# A minibinder at the tryptophan loop of a NO VEIN C-terminal domain

A loop tryptophan, set beside an arginine in a run of charged residues, was the landmark of this site. The target was the Protein NO VEIN C-terminal domain-containing protein from Halobellus sp. Atlit-38R, and its partner was a 93-residue minibinder.

Target sequence: MYATHDFSKVVRGSQARAVDRGELSEEEVADLYIENEMSSGYSHEQTTRDVDLKIVDEFGDIDHFLEIKTRNATLNAYAETVFRDLKIEEARRLAEEYDAPSYILIKFEDCLTIHHLDPDREYDIGPFKRWDRDGPKPHVFLPVEELRLLEW

Starting binder: RRRRRRFTYADKRQFALLLRRREGSGADAISAVMKEFFAENPDVDPDGSDPIDLVLNRNPDASFVEIAEEIVEKLLPDDEELREEVARELRRR

Computed backbone of the complex, before any changes:
Amino acid sequence: MYATHDFSKVVRGSQARAVDRGELSEEEVADLYIENEMSSGYSHEQTTRDVDLKIVDEFGDIDHFLEIKTRNATLNAYAETVFRDLKIEEARRLAEEYDAPSYILIKFEDCLTIHHLDPDREYDIGPFKRWDRDGPKPHVFLPVEELRLLEW
Amino acid sequence: RRRRRRFTYADKRQFALLLRRREGSGADAISAVMKEFFAENPDVDPDGSDPIDLVLNRNPDASFVEIAEEIVEKLLPDDEELREEVARELRRR
Repeated sequence: MYATHDFSKVVRGSQARAVDRGELSEEEVADLYIENEMSSGYSHEQTTRDVDLKIVDEFGDIDHFLEIKTRNATLNAYAETVFRDLKIEEARRLAEEYDAPSYILIKFEDCLTIHHLDPDREYDIGPFKRWDRDGPKPHVFLPVEELRLLEW
Repeated sequence: RRRRRRFTYADKRQFALLLRRREGSGADAISAVMKEFFAENPDVDPDGSDPIDLVLNRNPDASFVEIAEEIVEKLLPDDEELREEVARELRRR
């Protein structure tokens, strides 16, 4: 129903930033995302949903949703990255409710990446246990080659 | 999701040194090291341990040494001297 966002405008225009990505807070990443990927007048706001941010245009209308994650590894340290399966289920509900896509932005030690949380595709879902949580929970295992690089 | 301290190079190094001295078997020994590290560093973001959890989830039958060596390699790719020291100590057992 919705069109996916075209991130091609990132190619180079905003590389003038000399910010240490490893020290950026989630708020700072969100601010830079708006600055580098969106038109003037866009903003981000917290949600109460399982996808943390809504990205709104200058009129206050929701353009898309965004989840931000940080990994303490370089992009190619592993062939895959993981996130909870309920991010996909929430993306489906948000698409039905708002006719808007959801994305996950993953910050690695050496790069920034983004992935469309596509409710209509098959994902590789399996159990994944966090050391500080009870029992394994279903997670998406996403090959890192499916992540799109952002250059800002 | 909210702000805690990121996993710095010094943190990764401390974790590797805890692995070096740990005795035990398999994933339980790794989990014990993780518990010890985060007890000593309560402000570090536990979500940042994703690479360690991925190694544990993908290697259910691997020995402690095999798991520990892979973890150190992934956390400290640029510190060859420390990686070799940790690997040597782990293999001595």

Nothing was measured; every structure and outcome came from computational prediction. Each round altered the best design so far, called the parent, and was judged against it.

## Around the target's W131

Round 1 made P46A/D53R in binder helix 3. The backbone of P46 had hydrogen-bonded to target R130. D53 had formed a salt bridge with that arginine, lain against target F128 and W131, and hydrogen-bonded to the W131 backbone. With these changes, the binder was predicted to grip far more loosely than the parent. No reliable pose emerged, but an arginine facing R130 plausibly turned attraction into repulsion.

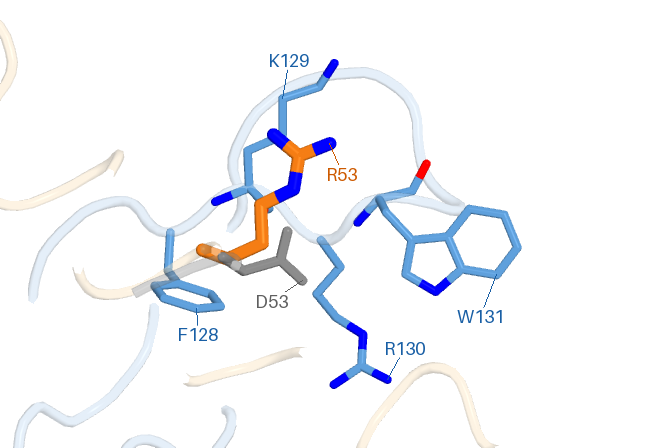
D53R beside target F128, R130 and W131, with the old side chain gray, the new one orange and target residues blue. Throughout, dashed lines are the polar contacts of just the one model drawn; the text counts only contacts that most of the models share.

Round 2 made M34R/F38E in helix 2, where both original side chains had rested on target W131. The computed effect was a decrease in binding. The variant could not be placed with confidence; charged groups probably made a poorer cover for the indole ring than the hydrophobic pair.

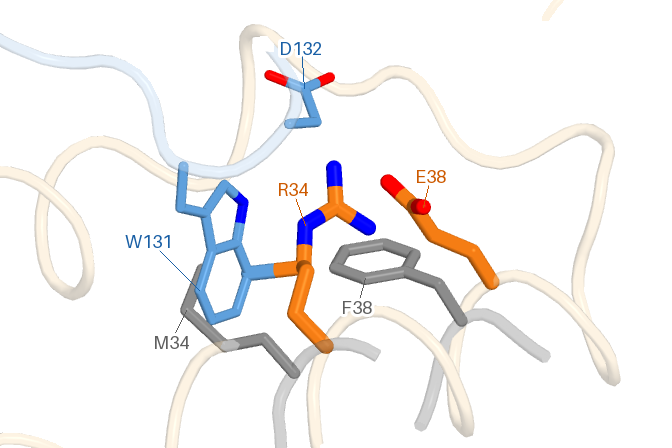
M34R/F38E near target W131 and D132.

## The binder's N-terminal arm

Round 3 made R4K/R6A in the opening loop. R4 had lacked a steady partner, while R6 had leaned on target T70, close to the positive charge of target K107. What the pair produced was tighter predicted binding, and it was carried forward. K4 only grazed target S25 and E26, and A6 grazed G22, T70 and N72. Farther off, binder D50 took over from D53 the salt bridge to target R130. Relief of repulsion near K107 may have helped, although neither change was tested alone.

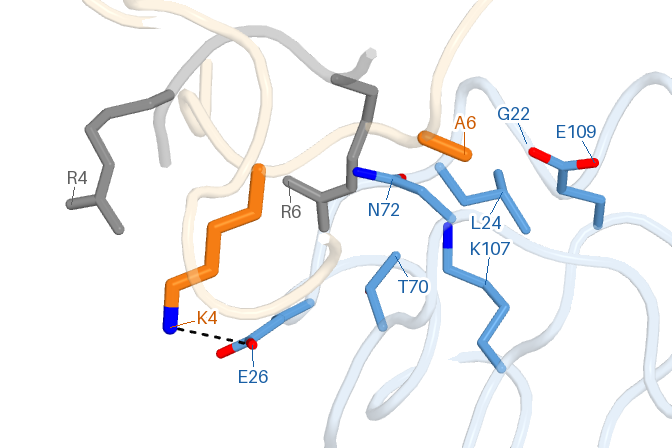
R4K/R6A with target E26, T70, N72 and K107.

Round 4 made R2V/K12G. R2 in the loop had paired with target E26, and K12 in helix 1 with target E109. The prediction classed the variant as strongly affinity-lowering. It yielded no dependable pose. Neither replacement could form a salt bridge, and glycine may also have loosened the helix.

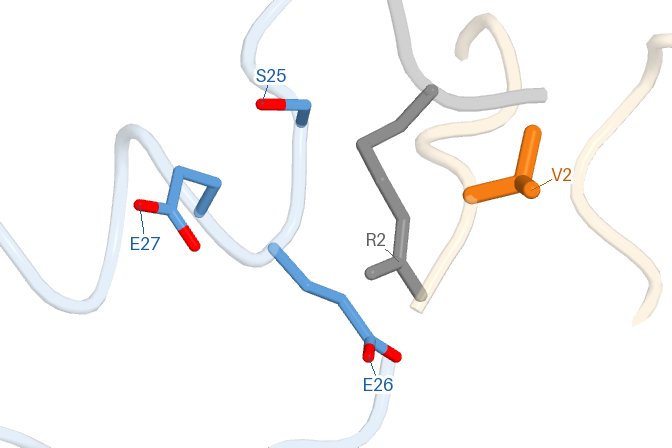
R2V, laid onto the parent's pose, near target S25, E26 and E27.

## Helix 3 and the target's basic patch

Round 5 made D50S/D53H. D50 had formed salt bridges with target R71 and R130 and touched V82 and F128. D53 had lain against target F128, R130 and W131, bonding to the tryptophan's backbone. So altered, the binder was expected to hold on far more weakly. Its placement was uncertain, but removing both carboxylates beside the target's arginines was a likely cause.

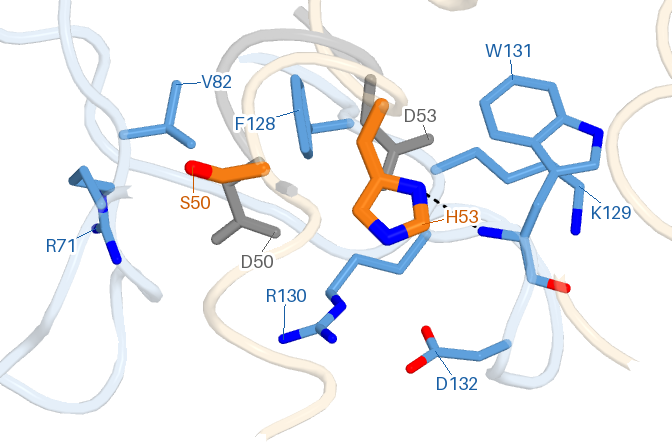
D50S/D53H among target R71, V82, F128, R130 and W131.

Round 6 made F7M/P51D. F7, in the arm, had touched target N72 and bonded to it through the binder backbone; P51 had sat against target R71, A73 and Y78. Computed binding increased, and this variant became the parent. M7 kept the old contacts. D51 hydrogen-bonded to the backbone of target N72 and A73 and, through its own backbone, to Y78. Binder K4 and K12 also gained bonds to the target backbone, at E26 and N72 respectively. Aspartate can accept hydrogen bonds that a proline ring cannot, which may explain the gain, though M7 could have contributed.

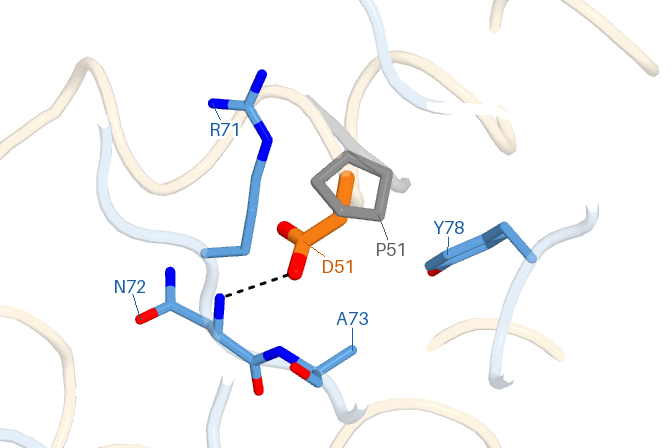
P51D beside target R71, N72, A73 and Y78.

Round 7 made A6Y/Y9D/D47E. A6 had brushed target T70 and nearby residues, Y9 in helix 1 had brushed target R21, and D47 had bridged target K69 and R130. The result was much weaker modelled binding. Y6 settled on T70, D9 found no steady partner, and E47 paired only with K69. Losing R130 may have mattered, as may losing the backbone bond between binder K4 and target E26.

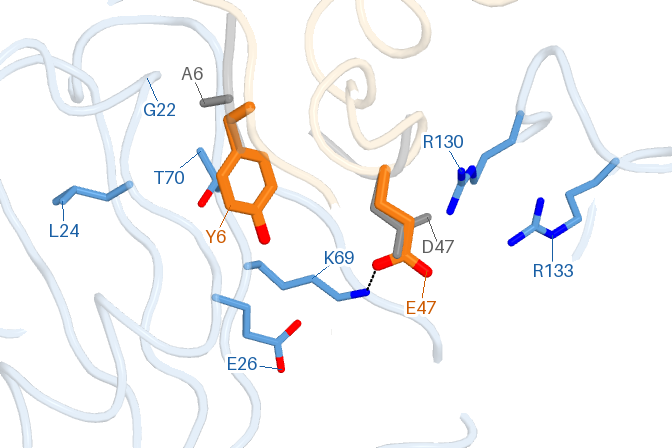
A6Y and D47E with target E26, K69, T70 and R130.

Round 8 made D47W/D51L, replacing the acid that had bridged target K69 and R130 and the one bonded to the backbone of target N72 and A73. This variant was predicted to lower affinity sharply. W47 lay against R130, and L51 against target A73, A77 and Y78. Nonpolar contact apparently could not substitute for the salt bridges and hydrogen bonds.

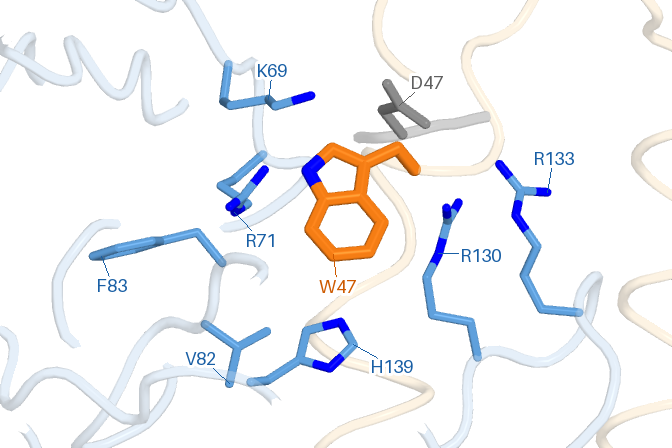
D47W near target K69, R71 and R130.

Round 9 made D50E alone. The aspartate had paired with target R71 and R130 and touched V82. Once it was replaced, the binder was predicted to grip more tightly, and the change was kept. E50 retained those partners, added a salt bridge to target K69, and pressed against F128 and R130. The extra methylene probably carried the same charge farther into the basic patch while offering more surface for packing.

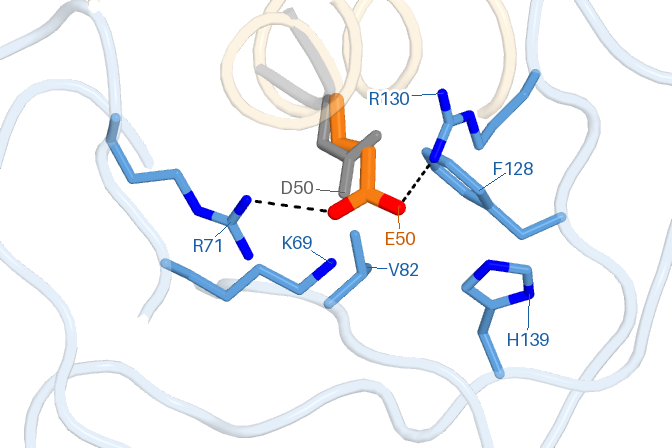
D50E among target K69, R71, V82, F128 and R130.

## The aromatic surface and its surroundings

Round 10 made Y9R/K74I. Y9 had no lasting contact in this parent, whereas K74 in helix 4 had lain along target A77 and Y78 and hydrogen-bonded to the A77 backbone. Predicted binding decreased. R9 merely skimmed target E23, I74 only grazed the region around A77, and binder D51 lost its hold on Y78. A short, branched side chain without an amine probably could not do the lysine's job, although R9 may have shared the blame.

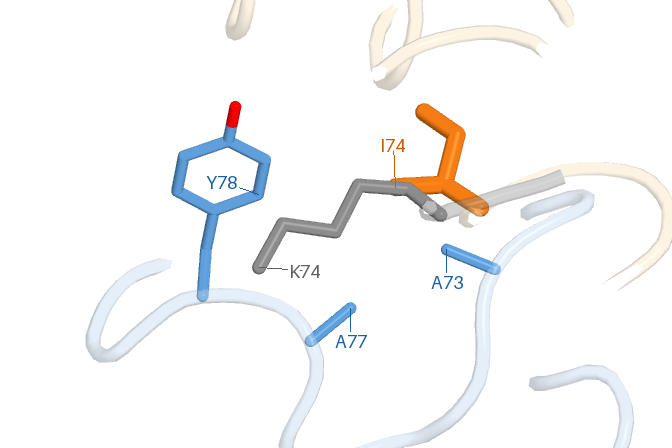
K74I beside target A73, A77 and Y78.

Round 11 made F38H/D53Q. Both old residues had touched target W131, with D53 also bonding to its backbone and contacting F128 and R130. What followed was far weaker computed binding. H38 still met W131, and Q53 still met F128 and W131, but the backbone bond and R130 contact were gone. The neutral amide seemed a poor substitute for the carboxylate, though the more polar ring at binder position 38 could also have been costly.

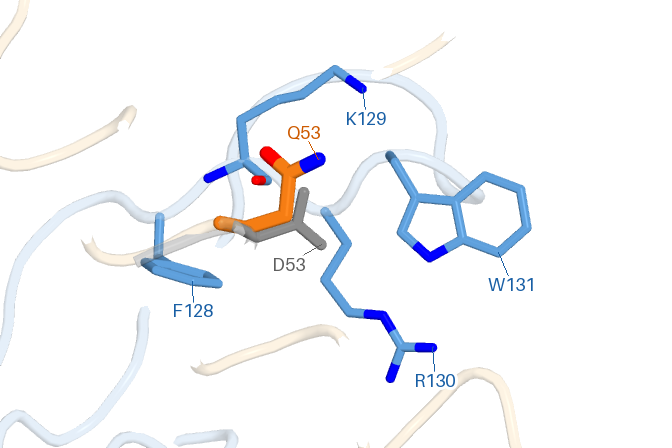
D53Q with target F128, K129, R130 and W131.

Round 12 made A27R in helix 2, where alanine had made no regular contact with the target. The model classed it as affinity-preserving, and the parent stayed as it was. The arginine found no partner either, consistent with a position outside the interface.

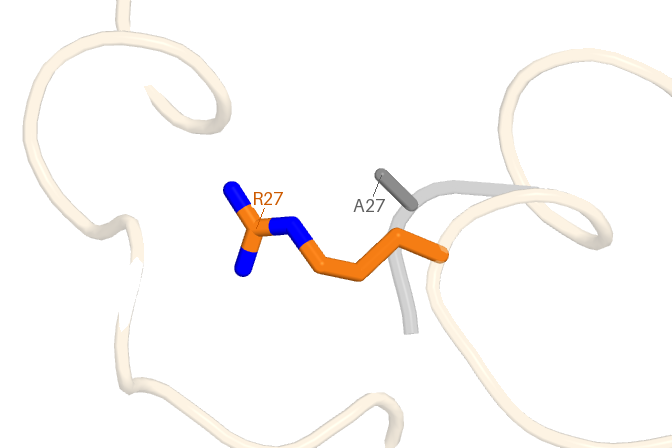
A27R, with no target residue close enough to be drawn.

Round 13 made N57F in helix 3. The asparagine had rested on target F128 and K129 and hydrogen-bonded to the K129 backbone. With phenylalanine there, the predicted grip was far looser. The ring touched target F128 and F141, but the hydrogen bond vanished, and binder L54 lost contact with target E80 and F141. Aromatic packing apparently did not repay a lost polar anchor and a disturbed neighbour.

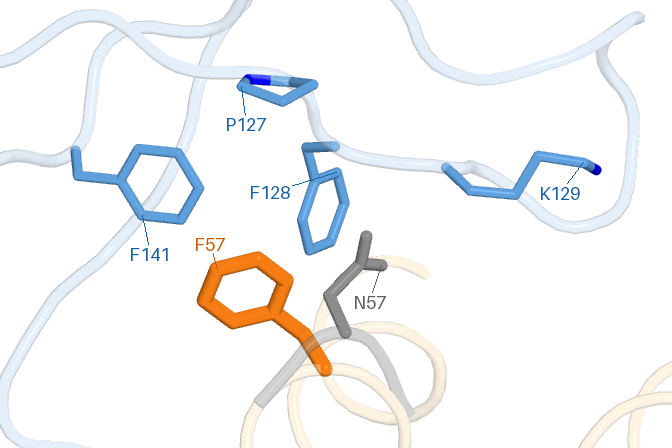
N57F near target P127, F128, K129 and F141.

Round 14 made T8H/F38M/N57M. T8 had touched target E23, F38 had covered W131, and N57 had held the K129 backbone. Computed binding fell steeply. H8 and M38 kept their predecessors' partners, while M57 met target F128 and F141 without the hydrogen bond, and binder L54 again lost contacts. The resemblance to N57F pointed toward position 57, without clearing the other changes.

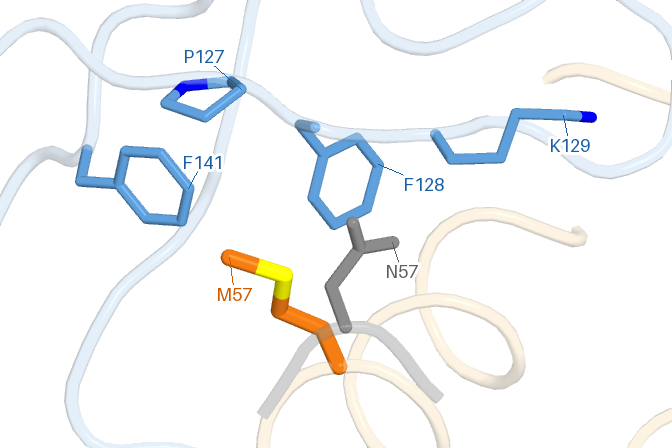
N57M near target P127, F128, K129 and F141.

## The start of helix 3 and the target's N72 loop

Round 15 made A27R/G48S/S49A. A27 had lacked a steady contact, the G48 backbone had hydrogen-bonded to target N72, and S49 had just reached that residue. The combination produced tighter modelled binding and became the parent. R27 stayed unengaged, S48 kept the bond, and A49 lightly touched target N72 and W131. Binder D51 gained hydrogen bonds to N72 and the A73 backbone. Since A27R alone had been neutral, the changes at 48 and 49 probably helped, perhaps by settling the start of the helix.

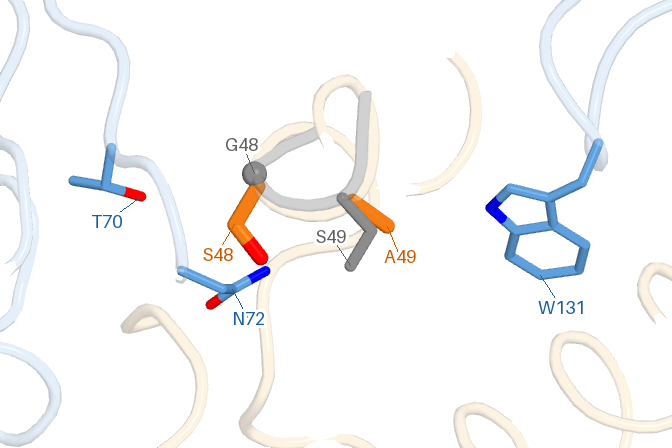
G48S/S49A beside target T70, N72 and W131.

Round 16 made R2K/D47N/A49V. R2 had touched target Q46 and bonded backbone to backbone with E27, D47 had bridged target K69 and R130, and A49 had grazed N72 and W131. The variant was predicted to be strongly affinity-lowering. K2 shifted to target E26 and D52, N47 made only a hydrogen bond to R130, and V49 rested on W131. Binder K4, M7 and K12 also lost hydrogen bonds. Both the missing charge and the rearranged arm were plausible causes.

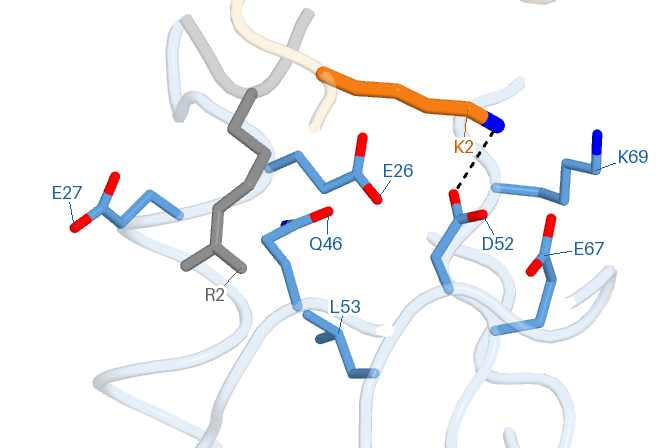
R2K with target E26, E27, Q46 and D52.

## The assembled interface

The best design came from round 15 and carried R4K/R6A/F7M/A27R/G48S/S49A/D50E/P51D. It was predicted to bind far better than the starting binder, with a confidently modelled interface.

Final binder: RRRKRAMTYADKRQFALLLRRREGSGRDAISAVMKEFFAENPDVDPDSAEDIDLVLNRNPDASFVEIAEEIVEKLLPDDEELREEVARELRRR

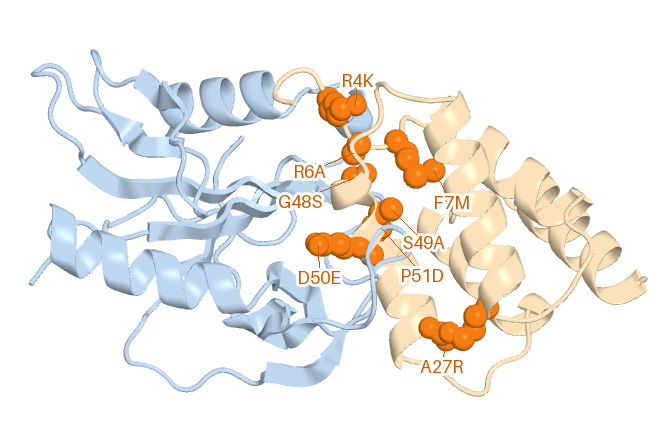
The whole final complex, with the target pale blue, the binder pale orange and side chains that differ from the start as orange spheres.

The predictions favored an acidic helix 3 as the core of the interface. Binder D47 and E50 faced the target's basic patch of K69, R71 and R130, with glutamate's advantage at 50 the only gain shown in isolation. Short polar side chains at binder 51, 53 and 57 (aspartate, aspartate and asparagine) fastened onto the target backbone.

Around this core, the preferred designs kept hydrophobic M34 and F38 on target W131, L54 and V55 on target Y78, and lysines at 12 and 74 reaching target E109 and A77. The evidence here was less direct, since L54 and V55 were never varied and the others changed only in combination. The predictions argued against removing or reversing the helix's negative charges, against trading hydrogen bonds to the target backbone for hydrophobic bulk, and, more tentatively, against a positive side chain at binder position 6, beside target K107.